Changing an antibody against an archaeal DUF7352 protein

Our antibody covers a patch where hydrophobic side chains on the target's strands are bordered by loops carrying polar and acidic groups. The target is a DUF7352 domain-containing protein from Archaea, and this sequence may be just one domain of it.

Target: MPQKIWKYPINTQDVNFVLEIPEGAKPLYFEVQRGVPTLWVLVNPKHKFEKRYFRIVGTGDIIEEDNLNYIGTIQLADGDLIFHLFECLRD

Starting antibody Fv: VH: QVQLVESGGGVVQPGGSLRLSCAASGFTFSDYLMHWVRQVPGKGLEWVAIIRGSGSTKYYADSVQGRFTISRDNSKKTLFLRMNSLRAEDTAVYYCAKSIVLSLAFDYWGQGTLVTVSS VL: DIQMTQSPSTLSASVGDRVTITCRASQGIDLFLAWYQQKPGKAPKLLIYKADTLQSGVPSRFSGSGSGTEFTLTITSLQPEDFATYYCQQLHSYWTFGQGTKVEIK

Predicted structure:
């Protein structure tokens, strides 16, 4: 059962975004790679793609949702701006 | 549709004060970084200040540090710039602008409000 | 401070021309670069972000390239509505703008 790590550059303009990733994929790490916020995901390449839902929150900003699962934190602007990535859990 | 509308510009003497407002609509205001940018008529753009969605974190250009205060009222979807100790070199059109999340570019701008500092 | 230097400062061109504007950063800014268009009496309009990504609603004749310290905005077939001033902006630290490039009708 081979698995791979795929990377997904985060190109969204909105604080809520959708990725299509293999079913059962596991978000591993969220980091800035050469100026690009990027998510690394453990996948089984043979699985069908599904939609997964994500939320970006800045430090100090309000979270009203109660269904978020934390993934990681990045720093932009030499540490002046800090953003946290969550997955929105459904059901 | 995103809309930003500045107001509060005018003529003021050196050492005076003004408060600019920017009314926002068409997006979830509290989720986004907001900025003030100014432009001396006929000249280039200068970034002035940034404020985080909650209002908890603020940064300023060196040229205005200690004299200007950025703030926001998320319930009224309004951004503010309080300008104190105004100088002739603060004469400019002042724009409010919205950032794109993570890429930080300014995707929407107001039409600007003119501030003139002269005796 | 990251300084952004645009060249040329002024450019004369005809409709249909290919126009190239360059922007150089005083230090590396990765892909944290945006391009704006501004017409007289109007606010700037975002054209390109992340150095090469076209903003929604911007015609495909606009394109951006570059990374690190050297960046280019290209208009492949200049149209009458493209005569304007163009600014680059770095978003790595303190959000500095270039001085602008005015594109004028020849």
């Amino acid at each position: 059962m081979p698995q791979k790590i795929w990377k997904y550059p985060i190109n969204t303009q909105d604080v809520n975004f959708v990725l299509e990733i293999p079913e059962g994929a596991k978000p591993l790490y969220f980091e800035v790679q050469r100026g690009v916020p990027t998510l690394w995901v453990l996948v089984n390449p043979k699985h069908k793609f599904e939609k997964r839902y994500f939320r970006i929150v800045g430090t100090g900003d309000i979270i009203e949702e109660d269904n978020l699962n934390y993934i990681g934190t990045i720093q932009l602007a030499d540490g002046d701006l800090i953003f946290h990535l969550f997955e929105c859990l459904r059901d | 549709q995103v809309q930003l509308v500045e107001s509060g510009g005018g003529v003021v003497q050196p050492g005076g004060s003004l408060r600019l407002s920017c009314a926002a609509s068409g997006f979830t205001f509290s989720d986004y970084l907001m900025h003030w940018v100014r432009q001396v008529p006929g000249k280039g753009l200068e970034w002035v200040a940034i404020i985080r969605g909650s209002g908890s974190t603020k940064y300023y250009a060196d040229s205005v540090q200690g004299r200007f205060t950025i703030s926001r009222d998320n319930s009224k979807k309004t951004l503010f710039l309080r300008m104190n100790s105004l100088r002739a070199e603060d004469t400019a059109v002042y724009y409010c602008a919205k950032s794109i999340v993570l890429s930080l570019a300014f995707d929407y701008w107001g039409q600007g409000t003119l501030v003139t500092v002269s005796s | 401070d990251i300084q952004m230097t645009q060249s040329p400062s002024t450019l004369s061109a005809s409709v249909g021309d290919r126009v190239t504007i360059t922007c150089r950063a005083s230090q590396g800014i990765d892909l944290f670069l945006a391009w704006y268009q501004q017409k007289p009496g109007k606010a700037p309009k975002l054209l390109i972000y992340k150095a090469d990504t076209l903003q929604s609603g911007v015609p495909s004749r606009f394109s951006g390239s570059g990374s690190g310290t050297e960046f280019t905005l290209t208009i492949t077939s200049l149209q009458p509505e493209d005569f304007a001033t163009y600014y680059c902006q770095q978003l790595h630290s303190y959000w500095t703008f270039g001085q602008g490039t005015k594109v004028e009708i020849k």

H: marks the heavy chain and L: the light chain, each numbered sequentially, and residues without a prefix belong to the target. Every structure and outcome here comes from computation, and no affinity has been measured.

At the start, CDR-H3 lies across the strand residues I56, L76, L81 and F83 and against the loop from I10 to V15. CDR-H2 meets the loop from T59 to D61, while the light chain reaches N11, Q13, G35 and A77. A script chooses the changes, and we compare each mutant with the incumbent, the best design so far.

1. We begin with H:V101P in CDR-H3 and L:H92K in CDR-L3, which give a predicted gain. Proline keeps valine's contacts with Q13, D14 and V15 but gives up T12 and I56. Where histidine only grazed A77 and D78, lysine forms a salt bridge with D78. A stiffer loop and the new charge pair may both help, though we cannot separate them. Both changes carry forward.

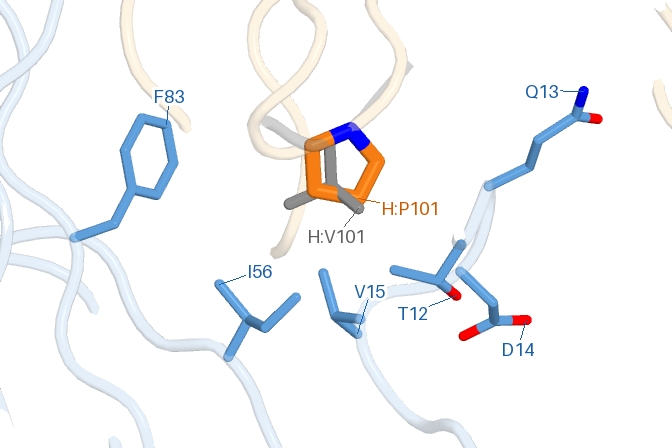
H:V101P beside target T12 to V15, I56 and F83, with the old side chain gray, the new one orange and target residues blue. These views use one predicted model apiece and draw its polar contacts as dashes; the text counts only contacts that most of the models share.

2. With H:D31T in CDR-H1 and L:F32Y in CDR-L1, the predicted effect is negative. Threonine still touches V15 but cannot make aspartate's salt bridge with R55. Tyrosine adds a hydrogen bond to the G35 backbone and loses phenylalanine's contact with L76. The bridge from L:K92 to D78 also disappears. These contacts do not tell us which difference matters, and we keep the incumbent.

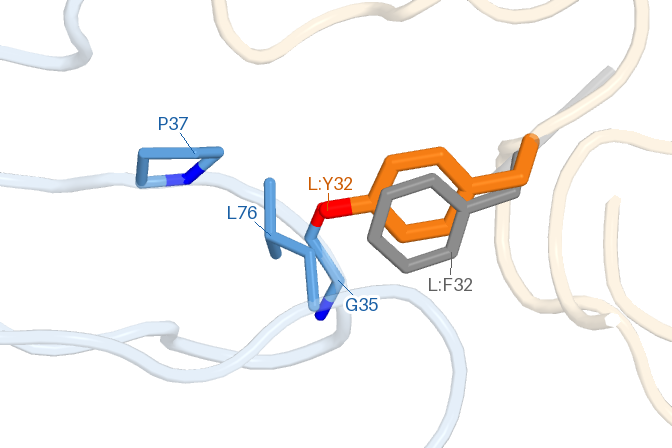
L:F32Y with target G35, P37 and L76.

3. Next come L:F32H and L:S93H, with no appreciable predicted change. Histidine at L:32 holds G35 but lets go of L76. In CDR-L3, serine scarcely reached D78, whereas histidine rests against A77 and D78 and hydrogen-bonds to D80. The differences may offset each other, or each may matter little. Neither change is kept.

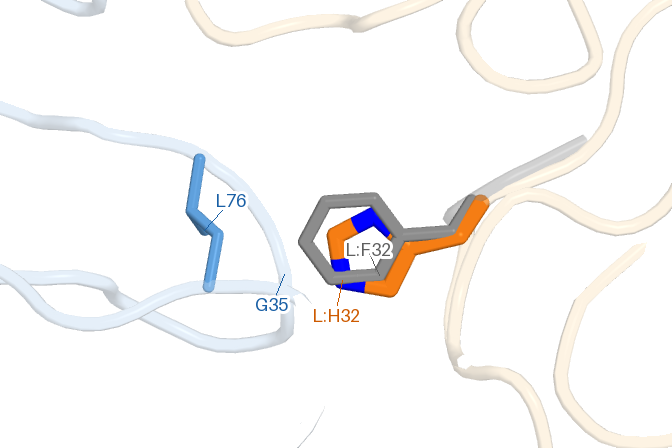
L:F32H near target G35 and L76.

4. The calculation is indifferent to H:G53S in CDR-H2 with H:D107S in CDR-H3. Serine at H:53 turns glycine's faint contact with D61 into a hydrogen bond, while H:107 stays on the fringe of Q13. L:S93 and L:Y94 gain hydrogen bonds to D78 and D80, but the L:K92 salt bridge goes. Extra hydrogen bonds need not pay, perhaps because these polar groups can already bond to water. The incumbent stands.

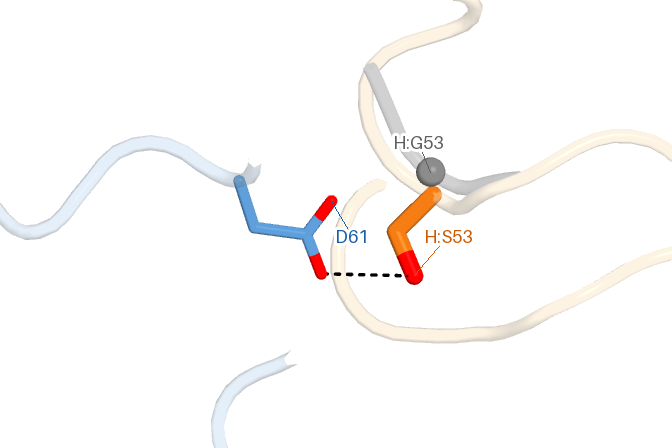
H:G53S next to target D61.

5. H:D107N, joined by L:K50R in CDR-L2, makes a better predicted binder. Neutral asparagine hydrogen-bonds to Q13, which aspartate hardly reached. Arginine keeps lysine's bond to the I10 backbone, loses the one to N11, and lies against V36. Closer engagement on either side could explain the gain, which comes despite losing the L:K92 salt bridge. This mutant becomes the incumbent.

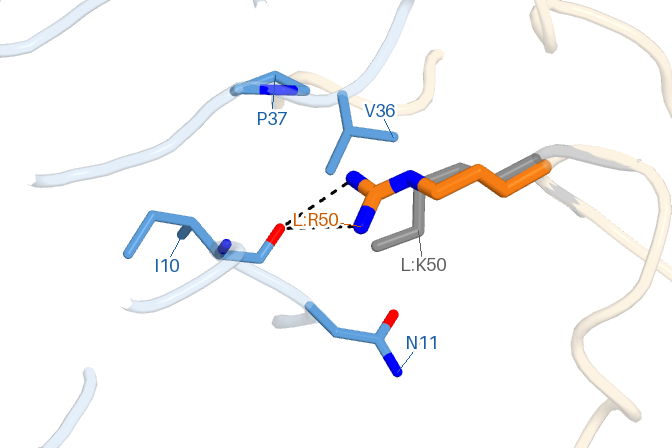
L:K50R among target I10, N11, V36 and P37.

6. Pairing H:I100R in CDR-H3 with L:W95L in CDR-L3 brings a large predicted loss. Isoleucine simply leaned on Q13; arginine adds hydrogen bonds to it and to the backbone of N11 and T12. But leucine makes no lasting contact where tryptophan covered A77 and L81, and H:S54 loses its bond to the G60 backbone. Uncovering hydrophobic surface is a plausible cost, although arginine may contribute. We discard both.

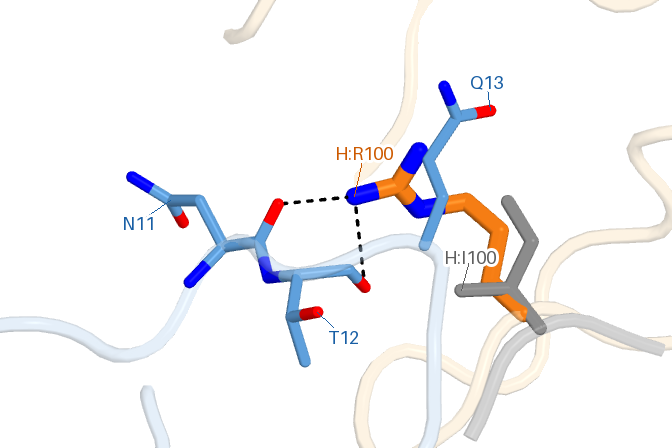
H:I100R alongside target N11, T12 and Q13.

7. H:L104V in CDR-H3, again with L:W95L, is strongly disfavored by the calculation. Leucine at H:104 spanned L76, L81 and F83, but the shorter valine reaches only L81. Once more, leucine at L:95 leaves A77 and L81. Both changes thin the cover over the same hydrophobic patch. The repeated loss casts suspicion on L:W95L without isolating it, and the incumbent remains.

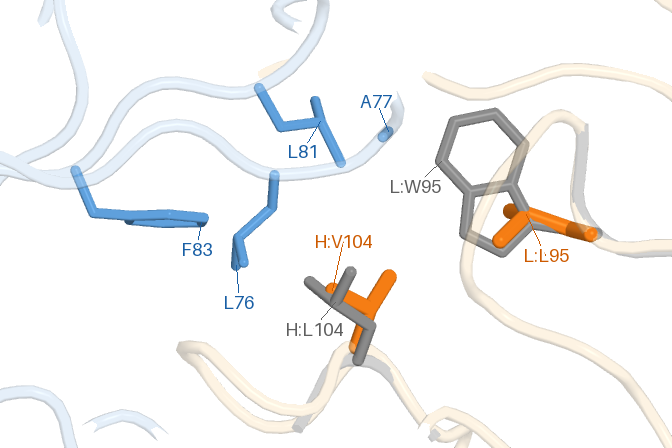
H:L104V and L:W95L facing target L76, A77, L81 and F83.

8. Now take H:L102Y and H:L104W, both in CDR-H3: a far poorer predicted binder. H:L102 fitted among I10, P37, I56 and F83, with H:L104 on the neighboring patch. The mutant cannot be placed reliably on the target, so we have no new contacts to read. The two aromatic side chains together may be too bulky for this space. The leucines stay.

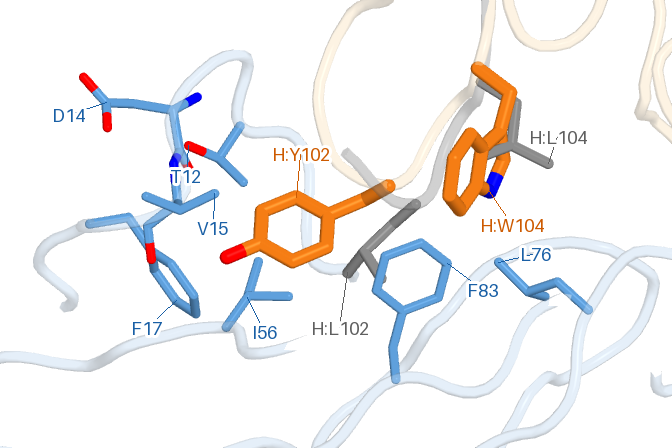
H:L102Y and H:L104W laid onto the incumbent's pose, near target V15, I56, L76 and F83.

9. For H:P101W with L:K92R, the predicted effect is strongly negative. Tryptophan keeps D14 and V15, leaves Q13, and extends to I56 and F83. Arginine bridges to D78, which lysine only brushes in this incumbent. Meanwhile, H:S54 loses its close fit against D61 and a hydrogen bond to it. The large ring may disturb the seating of the heavy-chain loops, but it is not tested alone. Neither change survives.

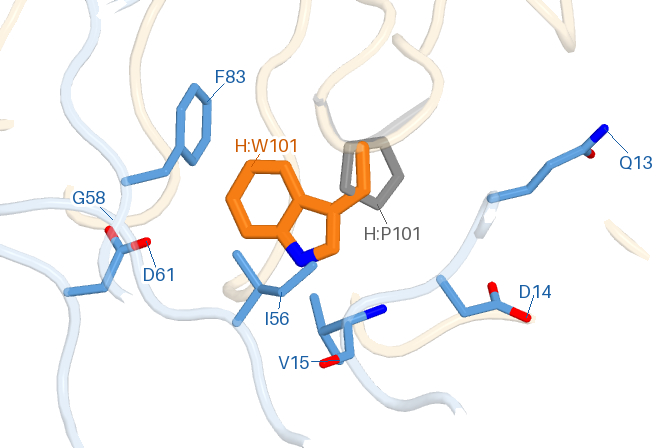
H:P101W amid target Q13, D14, V15, I56, D61 and F83.

10. H:D31Q, together with H:R52S in CDR-H2, is favored by the calculation. Glutamine keeps V15 but gives up the salt bridge with R55. Serine surrenders arginine's contact and backbone hydrogen bond at T59, and only skims D61. Nearby, H:L33 gains F83. The contacts do not readily explain this gain; perhaps the charged groups were costly to strip of water. We carry both changes forward.

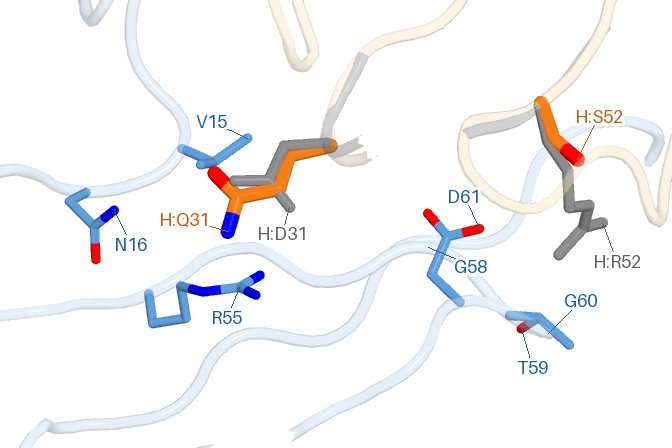
H:D31Q and H:R52S with target V15, R55, T59 and D61.

11. H:G53K and L:S93Y produce a steep predicted loss. Lysine, unlike glycine, forms a salt bridge with D61 and a hydrogen bond to the I56 backbone. Tyrosine settles against A77 and D78, where serine made little contact. Yet H:S54 loses its hydrogen bonds to G60 and D61. We might infer that the long lysine displaces a well-placed neighbor, though tyrosine could share the blame. The incumbent holds.

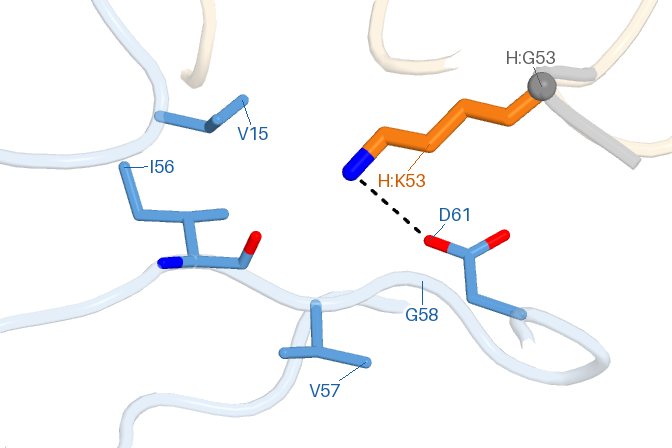
H:G53K near target V15, I56 and D61.

12. H:G53A, with L:Y94R in CDR-L3, leaves the prediction essentially level. Alanine, like glycine, only grazes D61. Tyrosine had no persistent contact, and arginine just reaches D80, so its positive charge finds no firm partner. H:L104 slips off F83 without an evident net penalty. We keep neither change.

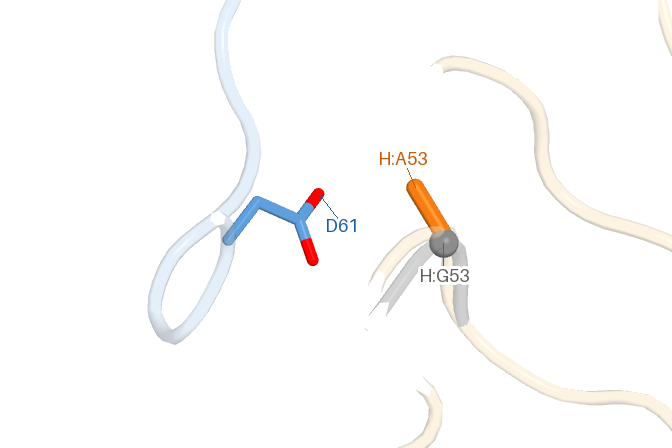
H:G53A beside target D61.

13. Combine H:G53A with L:F32W, and the predicted effect is neutral. Alanine again sits at the edge of D61, and H:L104 again loses F83. Tryptophan covers G35 and L76 just as phenylalanine does, so the larger ring seems to fit without finding anything new. The incumbent is unchanged.

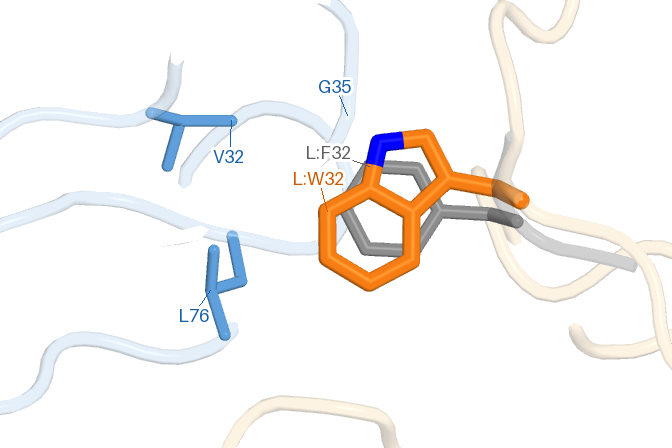
L:F32W with target V32, G35 and L76.

14. H:L33Y in CDR-H1, also with H:G53A, comes out about even in the calculation. Tyrosine keeps leucine's contacts with L81 and F83, suggesting room for a ring here, and alanine remains marginal at D61. L:S93 and L:Y94 gain hydrogen bonds to D78 and D80, L:Y49 gains contact with N11, and H:L104 loses F83. With no net benefit, both changes are dropped.

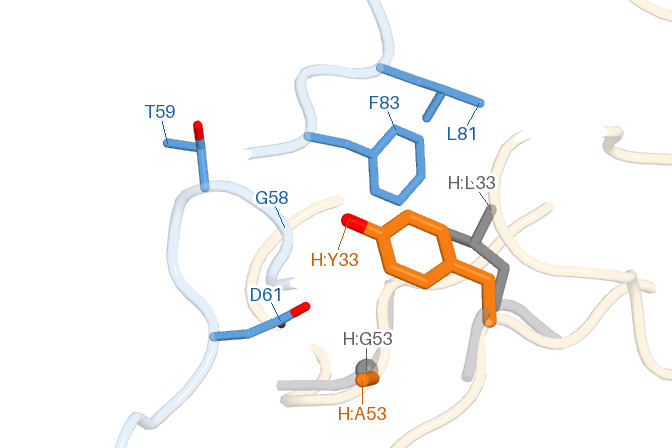
H:L33Y and H:G53A near target T59, D61, L81 and F83.

15. L:K92R with L:Y94R yields neither a predicted gain nor a loss. In the present incumbent, lysine again bridges to D78, and arginine does the same. Position L:94 stays clear of the target with either side chain. Since L:K92R is tolerated here, H:P101W becomes the likelier cause of the loss in mutant 9. We stay with the incumbent.

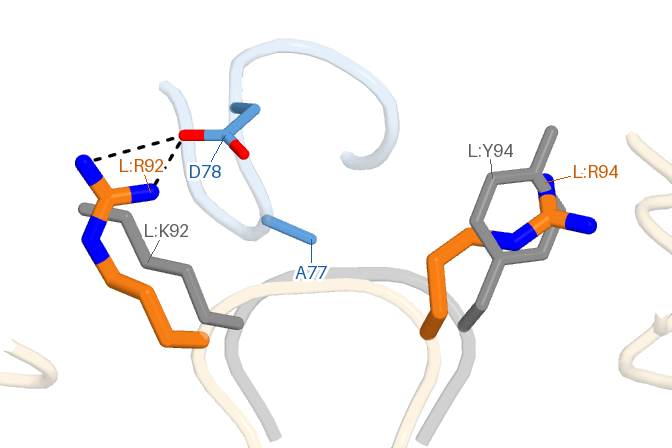
L:K92R and L:Y94R with target A77 and D78.

16. The CDR-H3 pair H:P101H and H:L102F gives a much poorer predicted binder. Histidine keeps V15 and reaches F83, but abandons proline's contacts with Q13 and D14. Phenylalanine keeps most of leucine's partners and trades L76 for F30 and I74. Both H:L33 and H:L104 lose F83. The rings may crowd their neighbors out of position, although we cannot apportion the effect. Both are rejected.

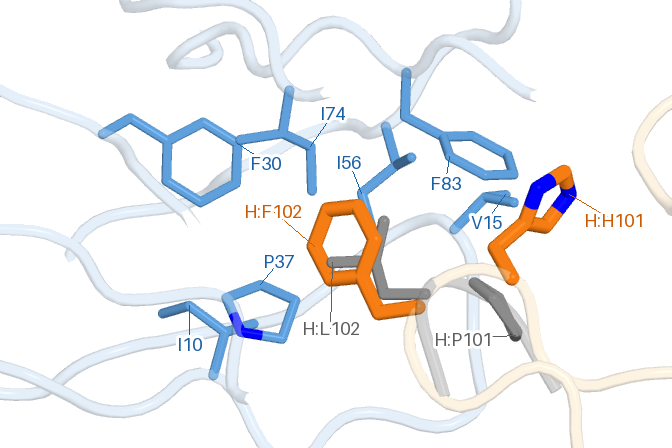
H:P101H and H:L102F among target I10, V15, F30, P37, I56, I74 and F83.

17. H:T57V in CDR-H2 with L:F32L makes little difference to the prediction. Threonine brushed D80, and valine brushes D80 and L81, so the hydroxyl appears dispensable. Leucine at L:32 keeps G35 but loses L76, and H:L104 loses F83. As in mutant 3, the contact from L:32 to L76 seems expendable. Neither change is adopted.

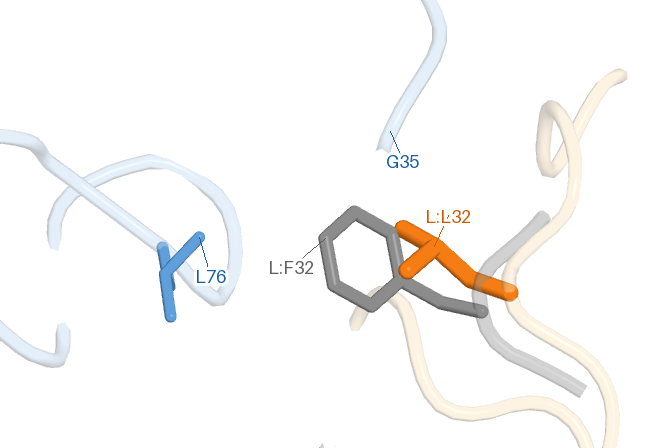
L:F32L near target G35 and L76.

The best design overall is mutant 10, a large predicted gain over the start, with a confidently modelled interface. It carries H:D31Q, H:R52S, H:V101P, H:D107N, L:K50R and L:H92K.

Final antibody Fv: VH: QVQLVESGGGVVQPGGSLRLSCAASGFTFSQYLMHWVRQVPGKGLEWVAIISGSGSTKYYADSVQGRFTISRDNSKKTLFLRMNSLRAEDTAVYYCAKSIPLSLAFNYWGQGTLVTVSS VL: DIQMTQSPSTLSASVGDRVTITCRASQGIDLFLAWYQQKPGKAPKLLIYRADTLQSGVPSRFSGSGSGTEFTLTITSLQPEDFATYYCQQLKSYWTFGQGTKVEIK

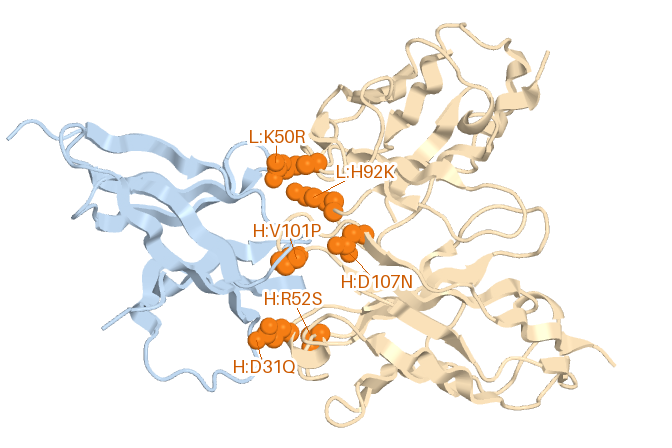
The final complex, with the target pale blue, the antibody pale orange and side chains that differ from the start as orange spheres.

So what does this target want? Remembering that every change came in a pair, we can say the predictions favor a closely fitted hydrophobic center. That means leucine at H:102 among I10, P37, I56, L76 and F83, leucine at H:104 over L76, L81 and F83, and tryptophan at L:95 over A77 and L81. Beside these, compact proline at H:101 suits the stretch from Q13 to V15.

Around that center, the favored design places polar groups precisely. H:S54 bonds to G60 and D61, H:Y32 to D14 and the V15 backbone, H:N107 to Q13, and L:R50 to the I10 backbone. Lysine or arginine at L:92 can pair with D78. Neutral glutamine at H:31 and serine at H:52 are favored together, while H:33, H:57, L:32 and L:94 tolerate some variation without gain.

The predictions argue against aromatic rings at H:101 and H:102, and against the tested pairs that shrink L:W95 or resize H:L104. They favor keeping H:53 small, as glycine, alanine or serine. Above all, they discourage adding a salt bridge or hydrogen bond at the expense of the hydrophobic center or the hold of H:S54 on its loop.